Scientist: The target is the uncharacterized protein AF_1724 from Archaeoglobus fulgidus: MEEKFRNCILGLAVGDALGMPVEGLSIENIRQLYGEVRDFLPSPYGDLNAGEWTDDTEQMVVLAESILETVYFDPENFAERLKRWFLETNSRRIGPSSTKAISNLMRGVHWTRAGVFSDTCGAAMRVAPIGLVYHFSLNLVERYAEISARVTHTGTAAIGGAVAVAVAIACNVLDFSDEEMLEEVLRRVEAYDNLLAEKIRYANEISDRDVEYAVEKLGNSISSLDVVPMAFYSYFAGKDFEESLIKAVNAGGDADSIAAICGAIKGAKGFAIPERWLEGLKDREFLEELATKLYELHMRIVKLT

The starting nanobody, numbered sequentially along its chain, is: QVQLQESGGGLVQAGGSLRLSCAASGFTFSEDAMGWYRQAPGKEREFVAAITSGGDTYYADSVKGRFTISRDNAKNTVYLQMNSLKPEDTAVYYCAAMYTEGYRYTEYWGQGTQVTVSS

Co-folded model of the target and the binder:
């Protein structure tokens, strides 16, 4: 169990760092510039070195530290920590919906009203700690994922995307088969967004097709309607962690979010992360310690109940 | 159109105090977060303190308890009271406004004011 927590957190950061250099590129552009991305690259804009991650991993850390402090998810604490993070981060890769929602929080808008009507994937990309810590109750995982999304996003695909990712992680920690995990995800996501549920189901159905076909059918924009199904496609299509992450990164578009989510779900299943990626990952030891703290928190919670 | 002008920097001995001011114009000051950042030679710019439009304050761990941020909306001015200054506080201090319009986010920065803390 502890290894699954570690590989989920590290897998998310690895996916983020792998996708970072090709964010916004088409499949064709990636092929022309790199052929196939298989390893960490520096940003072409000079803002990040190879193995460095973005706001995806930073916001995941913010959520993790919030629940480590409060034990149960507290949206007021999370909102406060998002404001502090936004002030302190040097990252310029913050999505527009998250930027607007956090600016609302800074203007004194309560977290129940600060979220913006948007379907961008910022809520889904950070949700992994909820799926890990609360995996003992899929209903609680769903509830906390929904509330965590609403702090910044009120779009139904954004909320449903956060639920999908958190539930998939929880099921994988519980050793569900891929079929059992998908059934739980779809049943819950349907209550939020029918199109998202349909696209996640289709992502599994086309898992034998290549990445170019999957991007044509599912999309690769920053929308949760594209990112979350593409992450599920990549998860199902790869036989191991490495193959899934290479497919996710080379999808292009919002590649860092697709790969971060794929890496989280794949790592939660217990797939081993290639050591070359762990050796190159920025702040690996910090992320490993974070995963250990989340595991210890989970163990304390189940001991008290 | 947004303009931020810092003042109040200078040379001070360790343990001393300084008060920085930042006069702001060209935006709705009372509705936006204001902050102080600093940059020492050879280092990245780092967060020092911020105050939201609602009056909530945030501090970097390195300055908590020694620095106090405040704002005067009537004067469109944000202040940084720096007490118990240390040589490691030596830097150029920048005022920043965190302005948003719709989904657009823009950071505005002043030219900075030098603070030098001698041992």
């Amino acid at each position: 169990m502890e290894e699954k927590f570690r590989n989920c957190i590290l897998g998310l950061a690895v996916g983020d760092a792998l996708g970072m250099p090709v964010e916004g590129l088409s499949i064709e552009n990636i092929r022309q510039l790199y052929g196939e991305v298989r390893d960490f690259l520096p940003s072409p804009y000079g803002d990040l070195n190879a193995g460095e991650w973005t706001d995806d991993t930073e916001q995941m850390v913010v959520l993790a530290e919030s629940i480590l402090e409060t034990v149960y998810f507290d949206p007021e604490n999370f909102a406060e920590r998002l404001k502090r993070w936004f002030l302190e981060t040097n990252s310029r890769r913050i999505g527009p919906s998250s930027t607007k929602a956090i600016s609302n929080l800074m203007r004194g808008v309560h977290w129940t009203r600060a979220g913006v009507f948007s379907d961008t994937c910022g809520a889904a990309m950070r949700v992994a700690p909820i799926g890990l810590v609360y995996h003992f109750s899929l209903n609680l995982v769903e509830r906390y994922a929904e509330i965590s999304a609403r702090v910044t996003h009120t779009g139904t695909a954004a909320i449903g995307g956060a639920v999908a990712v958190a539930v998939a992680i929880a099921c994988n920690v519980l050793d569900f088969s891929d079929e059992e995990m998908l059934e739980e995800v779809l049943r819950r996501v349907e209550a939020y967004d029918n199109l998202l549920a349909e696209k996640i189901r289709y992502a599994n159905e086309i898992s034998d097709r290549d990445v170019e076909y999957a991007v044509e059918k599912l999309g690769n924009s920053i929308s949760s309607l594209d990112v979350v199904p593409m992450a599920f496609y990549s998860y199902f299509a790869g036989k191991d962690f490495e193959e899934s992450l290479i497919k996710a990164v080379n999808a292009g578009g919002d590649a860092d979010s697709i790969a971060a989510i794929c890496g989280a779900i794949k790592g939660a299943k217990g797939f081993a992360i290639p050591e070359r990626w762990l050796e190159g990952l920025k702040d690996r030891e910090f992320l490993e310690e974070l995963a250990t703290k989340l595991y210890e928190l989970h163990m304390r919670i189940v001991k008290l109940t | 159109q947004v303009q931020l002008q810092e003042s109040g920097g200078g040379l001070v001995q360790a343990g001393g105090s300084l008060r920085l001011s930042c006069a702001a114009s060209g935006f709705t000051f009372s509705e936006d977060a204001m902050g102080w950042y600093r940059q020492a030679p050879g280092k990245e710019r780092e967060f020092v303190a911020a105050i939201t439009s609602g009056g909530d304050t945030y501090y970097a761990d390195s300055v908590k308890g020694r620095f106090t941020i405040s704002r005067d909306n009537a004067k469109n001015t944000v202040y940084l009271q720096m007490n118990s200054l240390k040589p490691e506080d030596t830097a150029v201090y920048y005022c920043a406004a965190m302005y948003t319009e719709g989904y657009r986010y823009t950071e505005y920065w002043g030219q900075g004011t030098q603070v030098t803390v001698s041992s």

Colleague: Every structure and binding effect we discuss comes from prediction rather than measurement.

Scientist: The first candidate is A50W+M98V. Both original binder residues rest against target L87. What happens?

Colleague: The pair is predicted to be severely damaging, so the starting design remains the parent, the best so far. No reliable binding pose emerges. Tryptophan may be too bulky for position 50 in CDR2, but its effect cannot be separated from the shortening at 98 in CDR3.

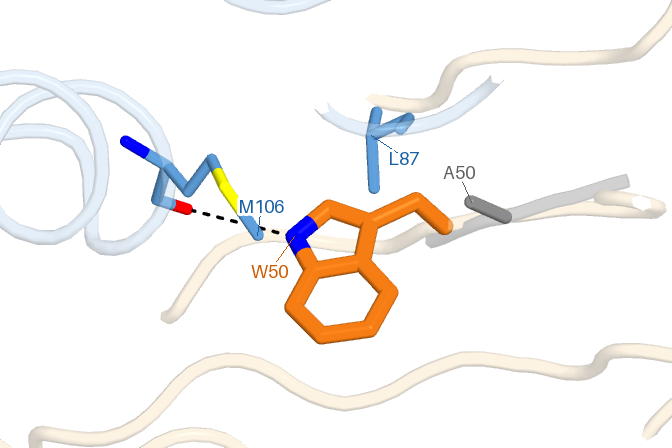
Binder edit A50W beside target L87 and M106, with the old side chain gray, the new one orange and target residues blue. Only one of the repeated predictions is pictured each time, with dashes for its possible hydrogen bonds; the description keeps to bonds found in a majority of the models.

Scientist: What about F27S+S30E+E31I in CDR1? Of these, only E31 has a steady contact, a hydrogen bond from its backbone to target R107.

Colleague: This is computed to be strongly favorable and becomes the parent. The backbone bond to R107 now comes from binder E30, while S27 and I31 have no lasting contacts. Binder D32 gains a hydrogen bond to target S103 and packing against S103 and M106, although binder S53 loses its bond to the R107 backbone. The loop may sit better against this helix, but no single edit can take the credit.

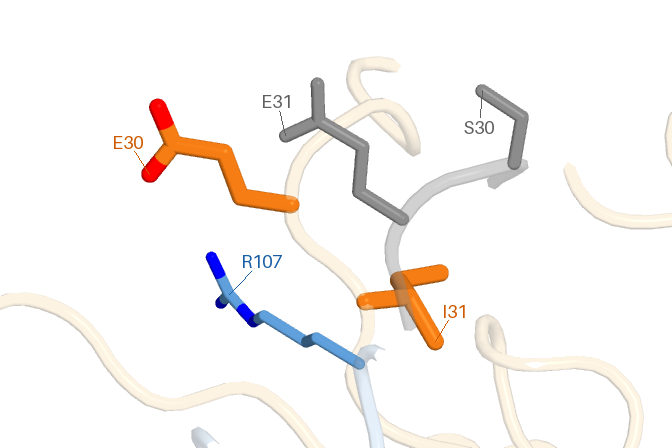
Binder edits S30E and E31I near target R107, with the old binder laid onto the new pose.

Scientist: And E30D alone, shortening the residue whose backbone bonds to target R107?

Colleague: It is computed to be unfavorable, so the parent keeps E30. D30 retains the backbone bond and adds a salt bridge to R107, but binder Y58 loses its hydrogen bond and packing with target K83. That loss may outweigh the new charge pair.

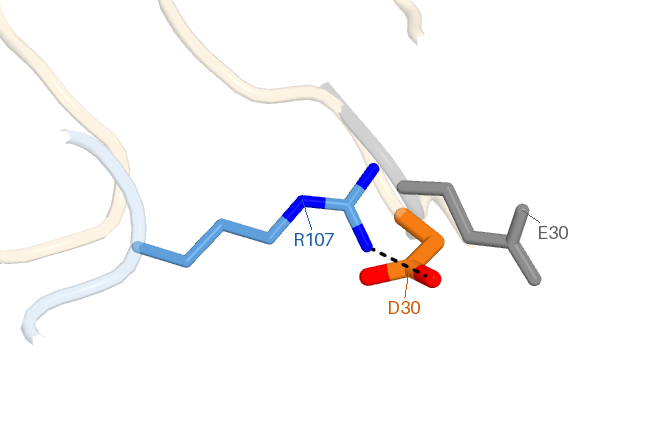
Binder edit E30D beside target R107.

Scientist: Next is Y58M+T100N+Y103L. In CDR2, Y58 hydrogen-bonds to target E80 and K83 and lies against K83, R84 and L87. In CDR3, T100 touches target S103 and bonds through its backbone to R107, while Y103 covers target P96, S97 and K100.

Colleague: Together they are predicted to be highly damaging and are dropped. M58 keeps only the packing against K83 and R84, N100 merely grazes the target, and L103 has no steady contact. Binder M98 also loses target L87, and gains elsewhere do not compensate. The tyrosines' broad rings and the polar bonds of Y58 probably matter, though the individual costs are unknown.

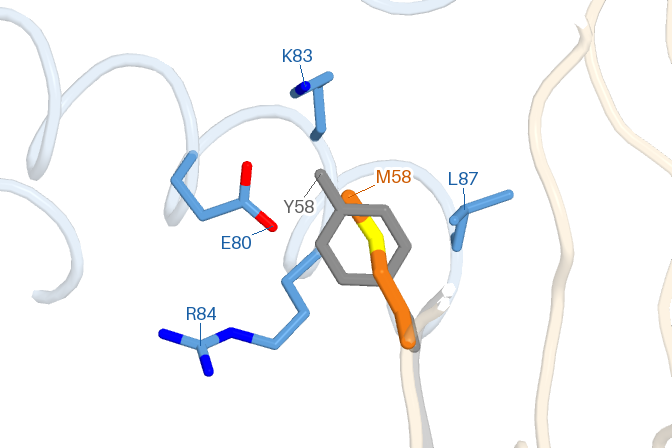
Binder edit Y58M with target E80, K83, R84 and L87.

Scientist: How does S27F+F29S+I31S fare? None of these CDR1 residues consistently touches the target in the parent.

Colleague: It is predicted to be slightly advantageous and is carried forward. S31 brushes target R107, F27 and S29 make no steady contact, and binder T100 loses its backbone bond to R107. These contacts do not explain the small gain.

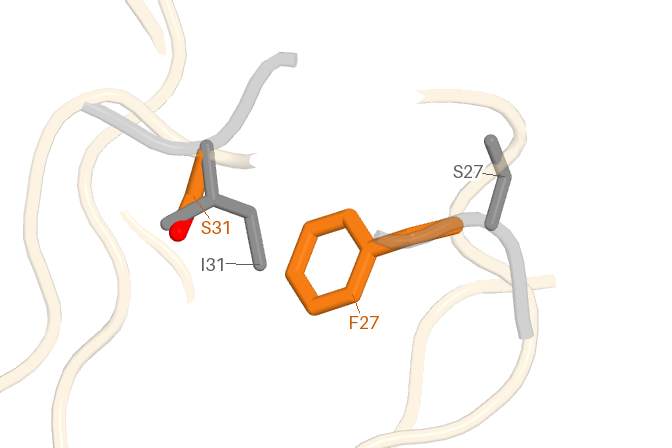
Binder edits I31S and S27F, with no target residue close enough to draw.

Scientist: Then F27S+T28I+S29F, again at CDR1 positions without stable target contacts?

Colleague: The computed effect is neutral, and the parent stays. All three remain off the interface. Binder T100 picks up packing against target K100, with no evident benefit.

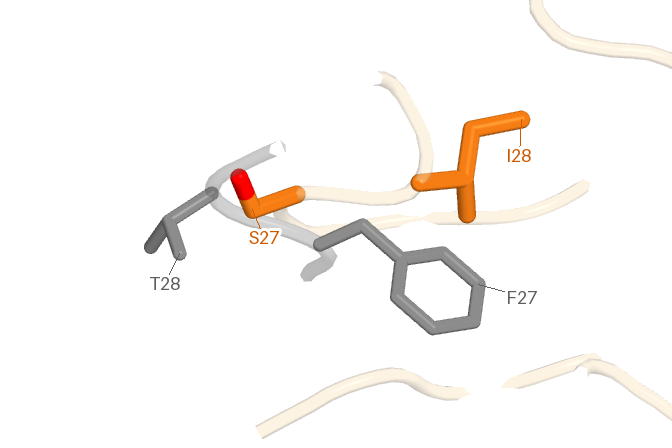
Binder edits F27S and T28I, with no target residue within drawing range.

Scientist: Consider E30Y+A50Y. The backbone of E30 bonds to target R107, and A50 sits against target L87.

Colleague: This candidate is computed to be very unfavorable and is set aside, with no trustworthy pose to inspect. Both candidates with a large aromatic at 50 fare badly, which suggests little room there, but each carries a second edit that could be responsible.

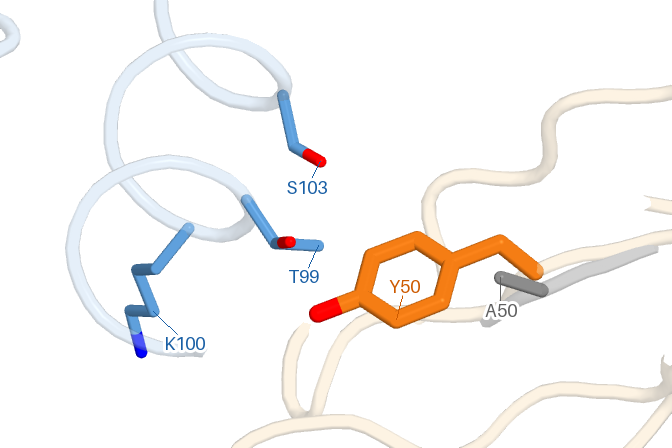
Binder edit A50Y with target T99, K100 and S103, the old binder laid onto the new pose.

Scientist: What of D32Y+Y99Q? D32 forms a salt bridge with target R107, hydrogen-bonds to S103 and nestles against S103 and M106. Binder Y99, in CDR3, only skims R107.

Colleague: The edits are predicted to be heavily damaging and are not kept. The binder cannot be placed with confidence. Replacing a compact carboxylate beside arginine with an uncharged ring is a plausible cause, although Y99Q may contribute.

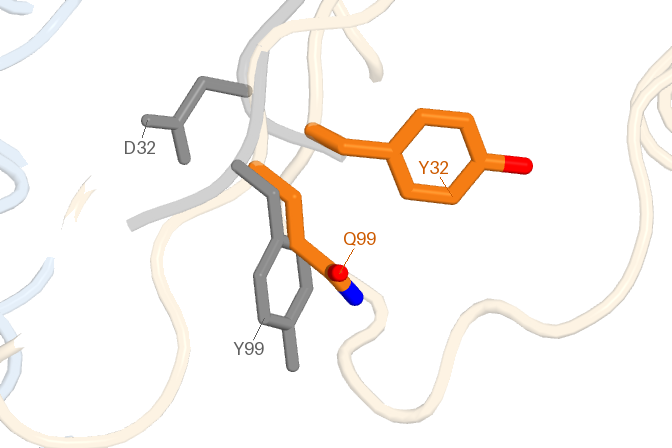
Binder edits D32Y and Y99Q, with the old binder laid onto the new pose and no target residue near enough to draw.

Scientist: And T28I+E30D? T28 has no regular partner, and E30 still makes its backbone bond to target R107.

Colleague: This pair is computed to be slightly favorable and becomes the parent. D30 keeps that bond, I28 stays off the target, and binder T100 gains packing against target K100. E30D alone is unfavorable in an earlier parent, and the same T100 contact appears in the neutral candidate containing T28I. The gain may therefore depend on the surrounding loop sequence.

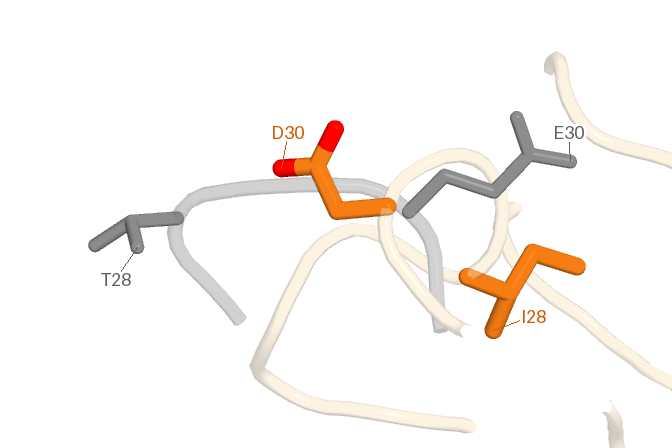
Binder edits E30D and T28I, with no target residue close enough to show.

Scientist: What does T52V do? This CDR2 threonine leans on target M106 and hydrogen-bonds to its backbone.

Colleague: It is predicted to be tolerated, without a gain, so T52 stays. Valine preserves the packing but has no hydroxyl for the bond. Binder S53 gains a backbone-to-backbone bond with M106 and contact with target R107, while binder T100 loses target K100. Valine's similar shape and its neighbor's new contacts may offset the losses.

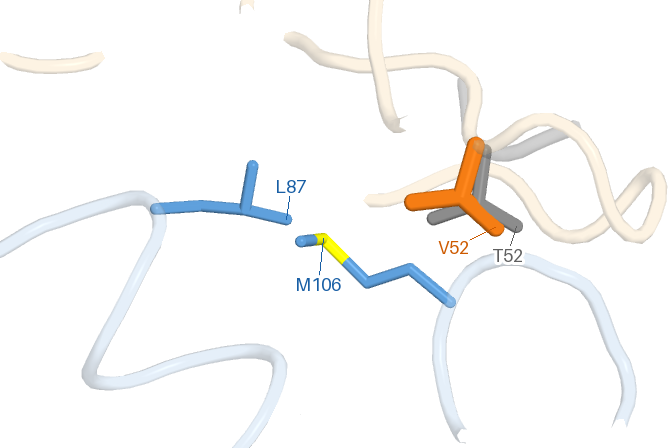
Binder edit T52V with target L87 and M106.

Scientist: How about F27Y+M98F+R104T? M98 touches target L87, while F27 and the CDR3 residue R104 lack steady contacts.

Colleague: The prediction is essentially unchanged, and so is the parent. F98 still meets L87, and Y27 and T104 find no partner. Binder T100 regains its backbone bond to target R107, while binder Y58 loses packing against target K83. Another sizable hydrophobic side chain seems able to serve at 98.

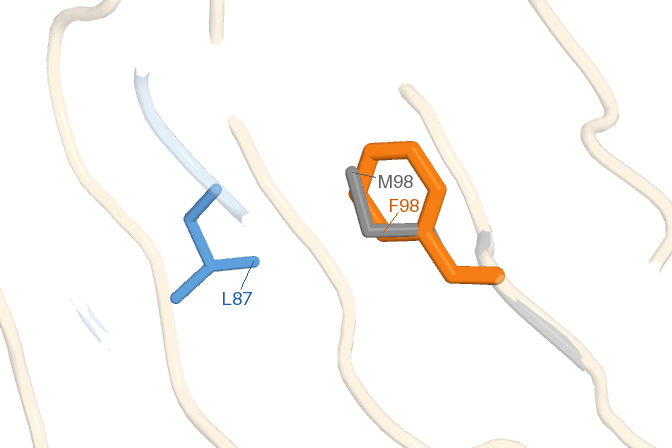
Binder edit M98F beside target L87.

Scientist: Now F27Y+E101T+R104E, at CDR1 and CDR3 positions with no persistent hold on the target?

Colleague: These are computed to be neutral and are not adopted. Binder Y105 gains packing against target R92, but the new residues stay out of contact, which may be why the charge changes matter little.

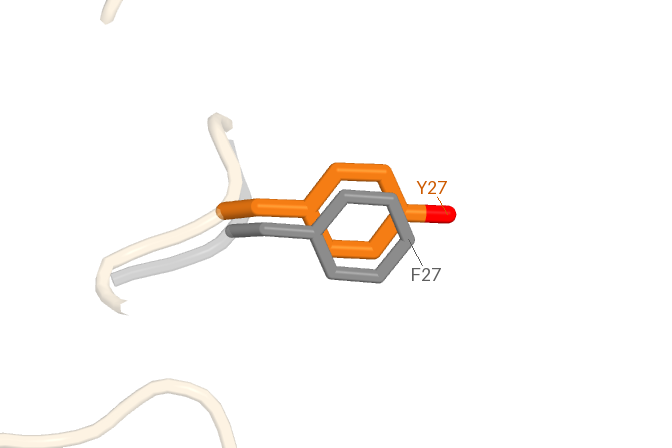
Binder edit F27Y, with no target residue near enough to draw.

Scientist: And F27Y+G35A+R104T? Like the other two, G35 at the end of CDR1 has no steady target contact.

Colleague: The set is predicted to be tolerated but no better, so the parent stands. None of the new residues engages the target. Binder E107 loses its salt bridge to target R92, suggesting that this pair is dispensable here.

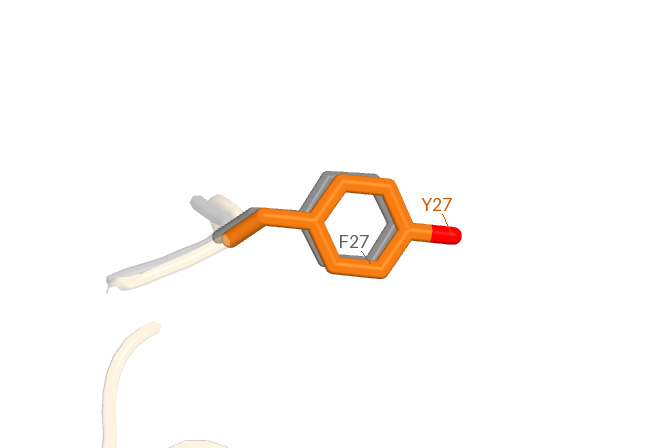
Binder edit F27Y, with no target residue in drawing range.

Scientist: What about just F27Y+R104E, both off the interface in the parent?

Colleague: Again the computed effect is neutral, and the parent is retained. Neither new residue makes a lasting contact. Binder Y105 gains packing against target R92, while binder Y59 and D61 lose their hydrogen bond and salt bridge to target R84, and binder T100 loses target K100. The contacts do not explain why those losses cost so little.

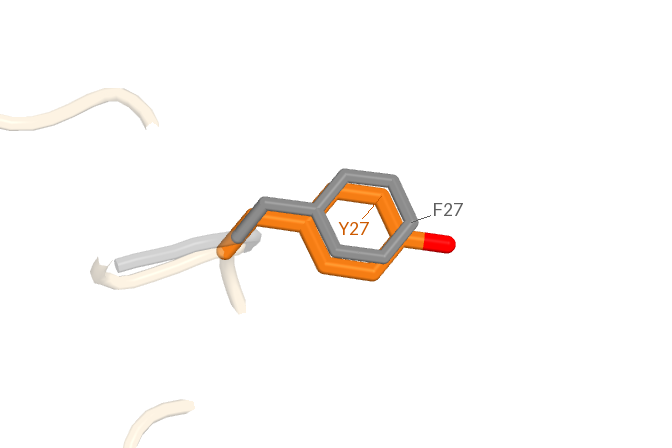
Binder edit F27Y, with no target residue close enough to appear.

Scientist: Which design is best overall?

Colleague: The one carrying T28I+F29S+S30D+E31S relative to the start. Together these edits are computed to be strongly favorable, and the modelled interface is confident. Its sequence is: QVQLQESGGGLVQAGGSLRLSCAASGFISDSDAMGWYRQAPGKEREFVAAITSGGDTYYADSVKGRFTISRDNAKNTVYLQMNSLKPEDTAVYYCAAMYTEGYRYTEYWGQGTQVTVSS

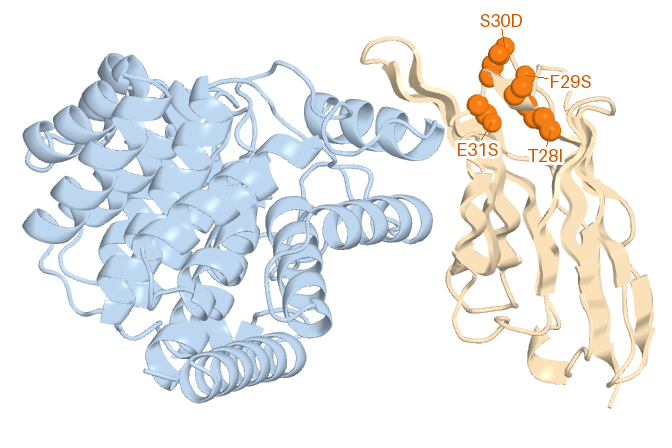
The whole final complex, with the target pale blue, the binder pale orange and side chains that differ from the start as orange spheres.

Scientist: So what does this target want from a binder?

Colleague: The predictions favor a CDR1 that offers target R107 a backbone bond from position 30 and a small acidic side chain at 32, which also reaches target S103 and M106. They favor hydrophobic cover for target L87 from binder F47, A50, Y58 and either methionine or phenylalanine at 98, with threonine or valine at 52 against target M106. Tyrosine appears suited to binder position 58, bonding to target E80 and K83, and to 103, covering target P96, S97 and K100, with binder T100 against target S103.

The predictions argue against large aromatics at 50, tyrosine at 32, and replacing Y58, T100 and Y103 together, though each warning rests on combined edits. Binder positions 27, 101 and 104 accept the changes tried. The largest predicted gain comes with CDR1 edits that leave D32 in place and give it more contact with the target.